# Editing a minibinder against the flagellar protein FliT

The target is the flagellar protein FliT from an unclassified Nitrospira.

Target sequence: MIGVIADGEIRRDELERLTVSARDAAEQGRWDLVDECYRLRDIAMQGASIPRQDAERMLSSDRQVQERALVAKAAVAELLRESQAVRLRLSRLRHGAGTMGTIDRKA

Starting minibinder: MEIFSYKDFPFSSSFPKRRKEFIKFFKKEGIKALKIILEAMKTASPEARKKKKKLLQIALDFLINIGLSDFADDVLEEFKEVYN

In silico complex, binder last:
Amino acid sequence: MIGVIADGEIRRDELERLTVSARDAAEQGRWDLVDECYRLRDIAMQGASIPRQDAERMLSSDRQVQERALVAKAAVAELLRESQAVRLRLSRLRHGAGTMGTIDRKA
Amino acid sequence: MEIFSYKDFPFSSSFPKRRKEFIKFFKKEGIKALKIILEAMKTASPEARKKKKKLLQIALDFLINIGLSDFADDVLEEFKEVYN
Repeated sequence: MIGVIADGEIRRDELERLTVSARDAAEQGRWDLVDECYRLRDIAMQGASIPRQDAERMLSSDRQVQERALVAKAAVAELLRESQAVRLRLSRLRHGAGTMGTIDRKA
Repeated sequence: MEIFSYKDFPFSSSFPKRRKEFIKFFKKEGIKALKIILEAMKTASPEARKKKKKLLQIALDFLINIGLSDFADDVLEEFKEVYN
């Protein structure tokens, strides 16, 4: 059973507020809040008529959030690579090996 | 004035539709990286730990900046005896 949602005629203000809030949350690095803002926006958009101007502003804002997400994704991947390199270096130091003119990546 | 329904929005290939995949990736890979660093520090000499503190701080700052500070705090508490 779907919950009852008031079918307001003026959902445009709510759509704008949720879009801005998602961008602000992404700027703060609060991806949990970004998720909630977009979840609520998806609900508010169901059955809504959205003027072109509003859609264009929402798309522009969402592109900014996406750019921040892509940067964060790349940064997390880089952090993981550096963490694995640290683990490998410590393994080499513990064995006292790895500097005698041999290329480690193959040996 | 043109009017769009939800289905006609070109949001279908953007972050709002795929946000859960990104957020899951942030959590999974960030947690993995932090735990690798902390495990390495747990077995490292005091001298090696000093060098690793910078990487750990970078990892912690990143997790805070992407909204995972509560998790970072929990992991640090688990390993605080190793990290002086």

Every structure and every change in binding described here comes from computation, not measurement.

## E2K, I23Y and N65S

What happens when the binder's opening loop, first helix and second helix each take an edit? The mutant is a better predicted binder and becomes the current lead.

Y23 keeps isoleucine's contacts with the target's W31 and D35 and also reaches D32. N65 only grazed the target, whereas the backbone of S65 hydrogen-bonds to those of W31 and D32. K2 gives up glutamate's salt bridge and backbone hydrogen bond to the target's R52. The gains around W31 may outweigh that loss, but no single edit can be credited.

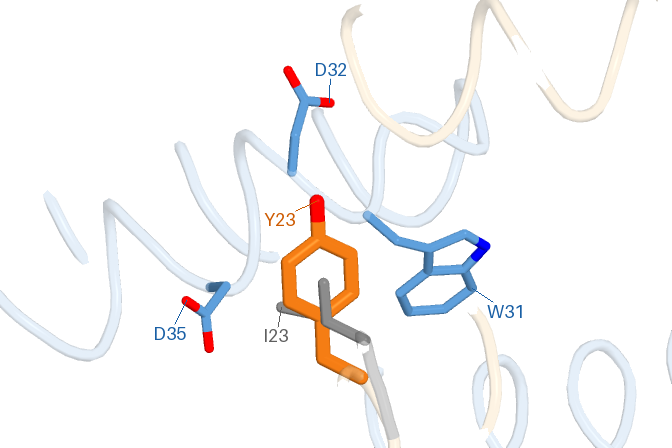
I23Y beside the target's W31, D32 and D35, with the old side chain gray, the new one orange and target residues blue. These views use one predicted model apiece and draw its polar contacts as dashes; the text counts only contacts that most of the models share.

## F26L

Can leucine replace a phenylalanine in the binder's first helix? Predicted binding weakens sharply.

L26 touches the same target residues as F26: W31, A72 and V76. Nearby, however, the binder's F22 loses A72 and its Y23 loses D35. A broad, flat ring probably fills this hydrophobic patch better than a smaller, branched side chain.

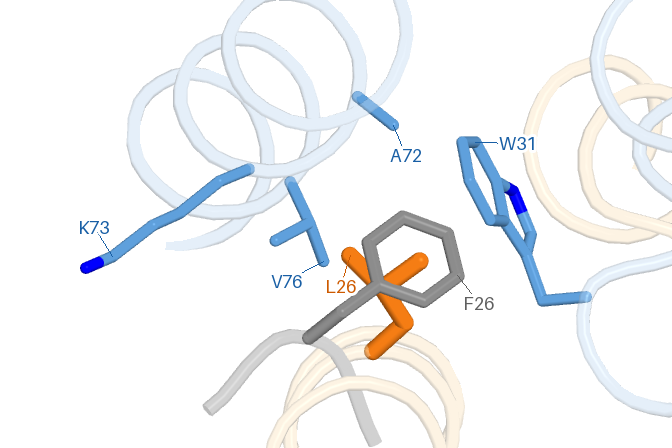
F26L with the target's W31, A72, K73 and V76.

## A33P

How does proline fare farther along that helix? It badly underperforms in silico.

A33 rests against the target's L79 and L80, while the proline mutant has no reliable binding pose. Proline lacks the backbone NH that a helix uses for hydrogen bonding, so it may distort this stretch.

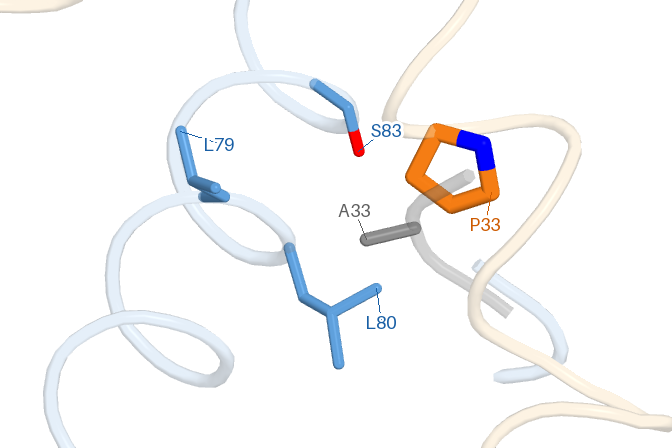
A33P with the target's L79, L80 and S83.

## S65Q

What does glutamine do in place of the second helix's serine? The modelled interface deteriorates severely.

S65 makes backbone hydrogen bonds to the target's W31 and D32, but with Q65 the binder cannot be placed with confidence. Glutamine could in principle make the same bonds, so its longer side chain may hinder the close approach they require.

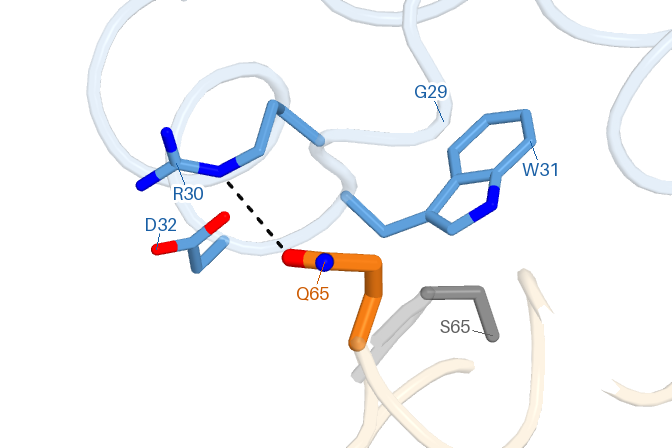
S65Q with the target's G29, R30, W31 and D32.

## F15W

Does a larger ring suit position 15 of the first helix? This mutant is a much poorer predicted binder.

F15 has no consistent target contact in the current lead, and W15 gains the target's W31, D35 and A69. But the binder shifts, losing the hold of its F4 and Y6 on the target's I50 and M45, along with its R19 hydrogen bond to D35. Accommodating tryptophan seems to cost more than its new contacts return.

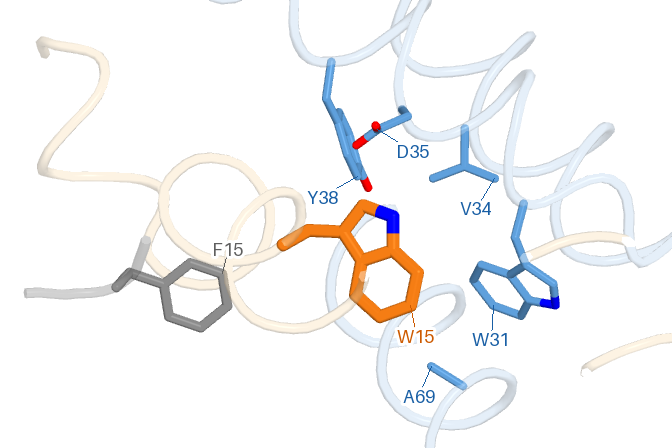
F15W with the target's W31, V34, D35, Y38 and A69, the old binder laid onto the new pose.

## Y23H, K32A and A40L

What comes of editing three sites along the first helix? The combination is predicted to weaken binding greatly.

No credible pose emerges. In the current lead, Y23 lies against the target's W31, D32 and D35, K32 leans on L80, and A40 just brushes V86 and L90. Smaller side chains at 23 and 32 could lose packing, while leucine could crowd position 40. This mutant cannot separate those effects.

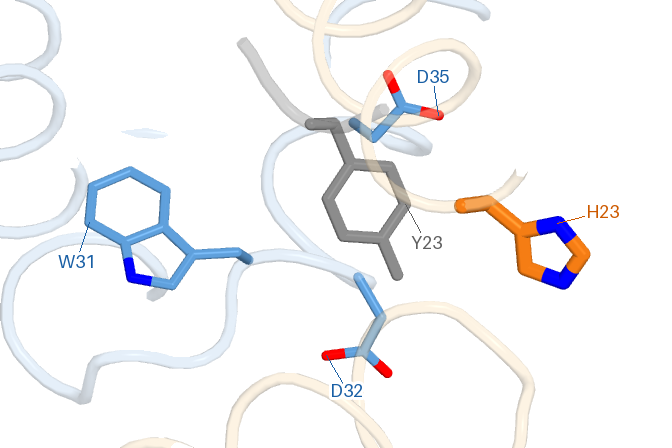
Y23H near the target's W31, D32 and D35, with the mutant laid onto the earlier pose.

## E29D

Does shortening an acidic side chain in the first helix matter? In silico, the mutant falls far behind the current lead.

E29 only skims the target's V76 and L80, yet D29 leaves the binder without a dependable pose. Such light contacts do not explain the result, though aspartate's lower helix propensity may contribute.

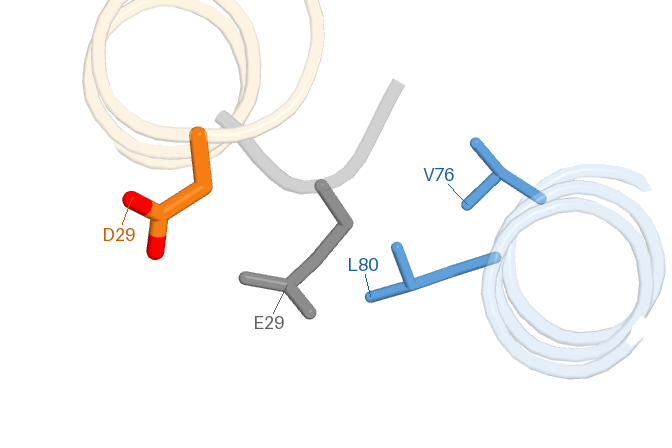
E29D near the target's V76 and L80, with the mutant laid onto the earlier pose.

## F11K, K32W and L55I

How do a lysine in the opening loop and a hydrophobic replacement in each helix work together? They make a far poorer predicted binder.

Beforehand, F11 sits against the target's Y38, K32 meets L80, and L55 lightly touches L79, E82 and V86. Afterwards, the pose is too uncertain to read. Trading a packed ring for a charge is a plausible cost, but the bulky tryptophan or the β-branched isoleucine could also be responsible.

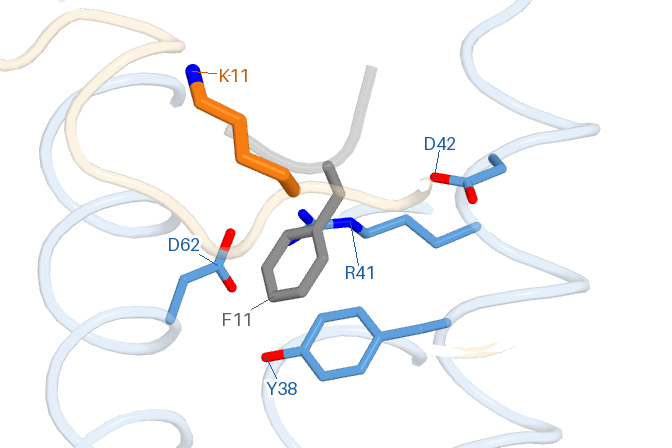
F11K near the target's Y38, R41, D42 and D62, with the mutant laid onto the earlier pose.

## F26Y, I64L and I66L

What about a hydroxyl on the first helix's F26, plus two leucines in the second helix? The modelled interface deteriorates.

The binder shifts, and Y26 meets the target's L80 instead of W31, A72 and V76. I64's backbone hydrogen bond to the target's R30 disappears, as does I66's faint contact with D32, and neither leucine finds a stable partner. The hydroxyl may be unwelcome in the hydrophobic patch, though the leucines could also drive the shift.

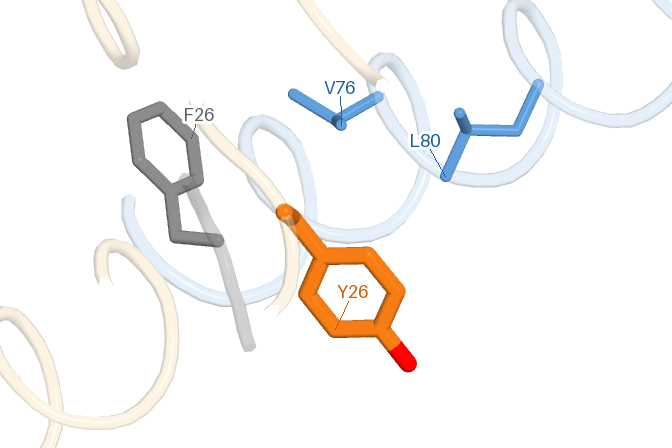
F26Y with the target's V76 and L80, the old binder laid onto the new pose.

## I3Y, F15Y and F26H

Can polar rings serve in the opening loop and first helix? Predicted binding drops steeply.

The mutant has no trustworthy pose. Previously I3 touched the target's S49, F15 had no lasting contact, and F26 covered W31, A72 and V76. Histidine is smaller and more polar than phenylalanine, so a cost at 26 would fit the earlier edits there, but it is not isolated here.

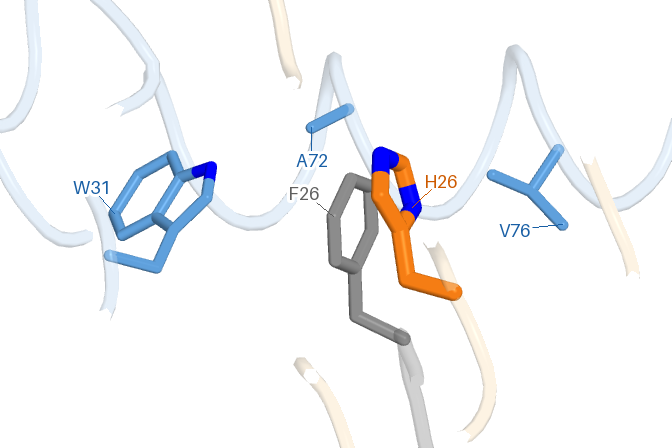
F26H with the target's W31, A72 and V76.

## Y23E

How does an acid do at position 23 of the first helix? It underperforms by a wide margin in silico.

Y23 spans the target's W31, D32 and D35, whereas E23 makes no persistent contact. The binder moves, and its R19 loses both the hydrogen bond to D35 and the packing on Y38. Glutamate removes the ring and brings negative charge toward two aspartates, which likely repel it.

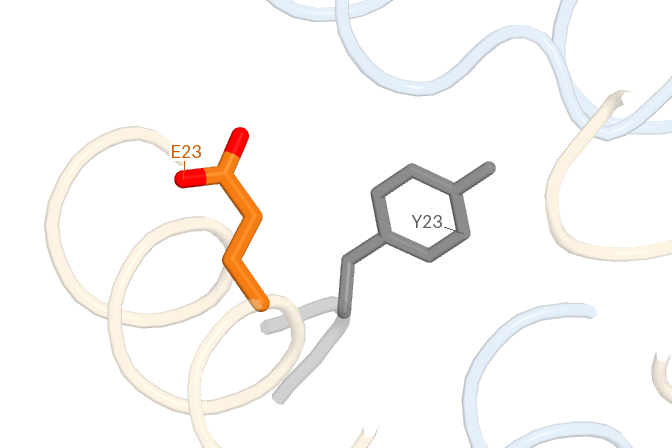
Y23E, with the old binder laid onto the new pose and no target residue close enough to draw.

## I37E

And glutamate later in the same helix? This edit is predicted to weaken binding drastically.

I37 nestles against the target's L79 and S83, while E37 yields no convincing pose. A carboxylate is probably a poor partner for leucine, and the target's nearby E82 may add repulsion.

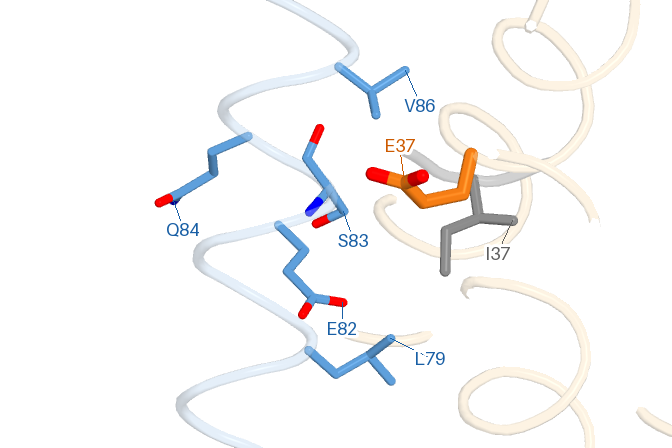
I37E near the target's L79, E82, S83, Q84 and V86, with the mutant laid onto the earlier pose.

## F9L, R19Y and S65A

What if the loop's F9, the first helix's R19 and the second helix's S65 change together? The result is a much poorer predicted binder.

In the current lead, F9 touches the target's M45, I50, A55, M58 and L59, and S65 bonds to the backbone of W31 and D32. R19 forms salt bridges with D35 and D42 and packs on Y38. The mutant cannot be positioned reliably. Tyrosine cannot supply those salt bridges, making R19Y a suspect, though an unproven one.

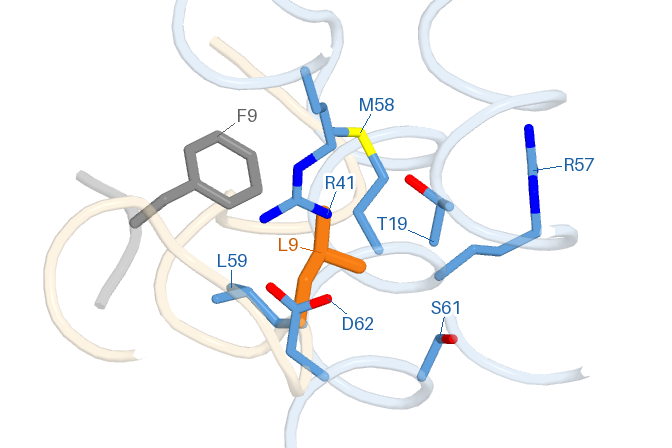
F9L near the target's R41, M58, L59 and D62, with the mutant laid onto the earlier pose.

## Y23H

What does histidine at 23 do on its own? The modelled interface deteriorates dramatically.

Tyrosine's packing on the target's W31, D32 and D35 gives way to an unresolved pose, so this edit could by itself account for the earlier triple mutant's decline. Isoleucine held a pose here, which suggests that nonpolar surface matters more than simply having a ring.

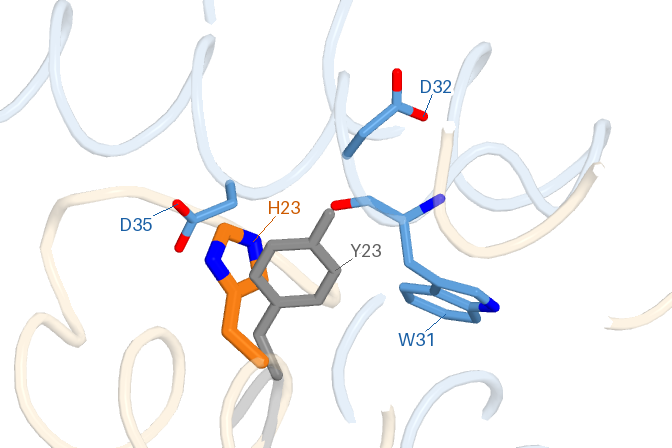
Y23H near the target's W31, D32 and D35, with the mutant laid onto the earlier pose.

## I66L

Is swapping isoleucine for its isomer in the second helix of any consequence? Predicted binding becomes far weaker.

I66 scarcely reaches the target's D32, yet L66 leaves no well-defined pose. The contacts offer no explanation, although side-chain shape might influence the backbone at neighboring S65. This edit may also have contributed when it accompanied F26Y and I64L.

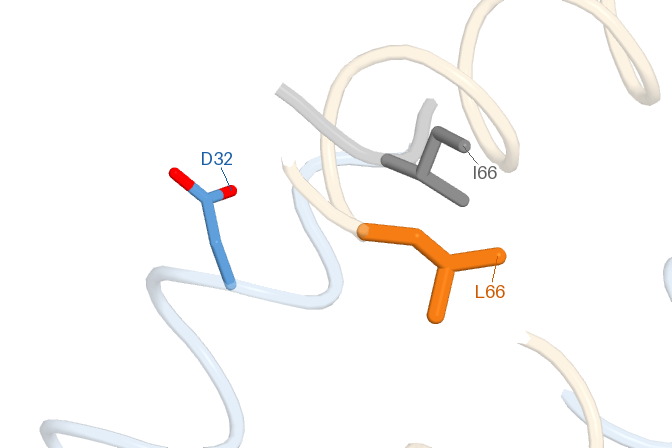
I66L with the target's D32.

## F9I

Can isoleucine replace the ring at position 9 of the opening loop? The mutant outperforms in silico and becomes the current lead.

I9 keeps the target's I50 and A55 but relinquishes M45, M58 and L59. The binder's F11 leaves Y38 and takes up exactly those residues, and its F15 now packs on Y38, V65, Q66 and A69. The smaller side chain seems to let the loop share out the hydrophobic surface more effectively. Leucine was tried only alongside other edits, so its own effect is unknown.

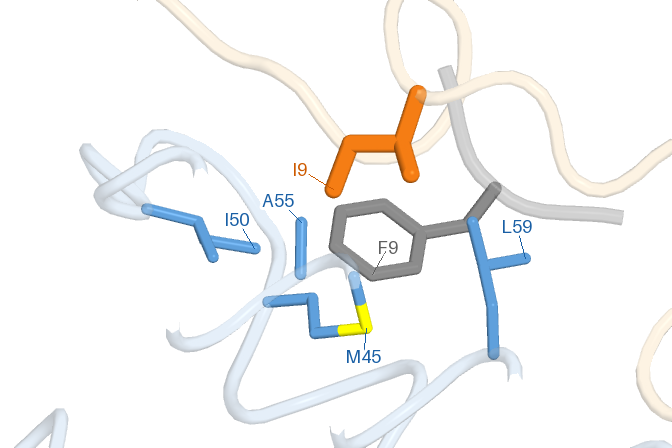
F9I with the target's M45, I50, A55 and L59, the old binder laid onto the new pose.

## F15A, E29K and K32E

What follows from removing a ring and exchanging two charges in the first helix? The mutant is a poorer predicted binder.

A15 retains none of phenylalanine's packing on the target's Y38, V65, Q66 and A69, and the binder's P16 loses Y38 and D62. K29 keeps V76 and adds L80, while E32 still touches L80. The missing ring is the likeliest cause, although the charge changes cannot be ruled out.

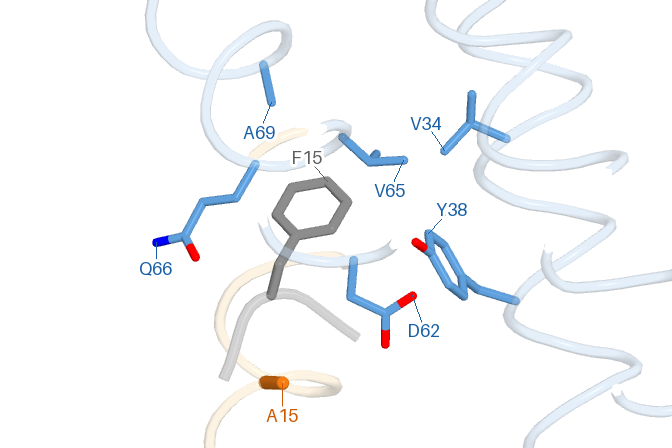
F15A with the target's V34, Y38, D62, V65, Q66 and A69.

## What FliT wants from a binder

The best design carries E2K, F9I, I23Y and N65S. It is a far better predicted binder than the start, with a confidently modelled interface.

Final sequence: MKIFSYKDIPFSSSFPKRRKEFYKFFKKEGIKALKIILEAMKTASPEARKKKKKLLQIALDFLISIGLSDFADDVLEEFKEVYN

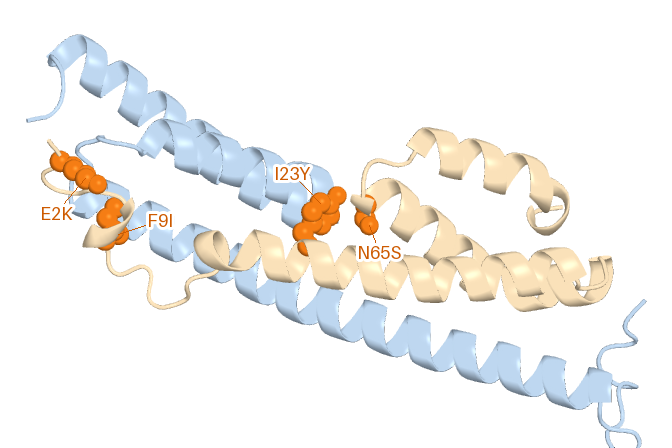
The final complex, with the target pale blue, the binder pale orange and side chains that differ from the start as orange spheres.

The predictions favor hydrophobic residues in the binder's opening loop, with isoleucine at 9 and phenylalanine at 11 sharing the target's surface from M45 to L59. In the first helix, they favor F15 against Y38 and A69, and F22, Y23 and F26 around W31. R19 supplies a positive charge for the target's D35 and D42, though it was never edited alone. Farther along, compact A33 and nonpolar I37 suit the area around L79.

In the second helix, I64 and a small serine at 65 provide backbone hydrogen bonds to the target's R30, W31 and D32. The predictions argue against acids at 23 or 37, histidine at 23, leucine at 26, tryptophan at 15, proline at 33 and glutamine at 65. They also favor keeping E29 and I66, where even conservative edits fare badly despite light contact with the target.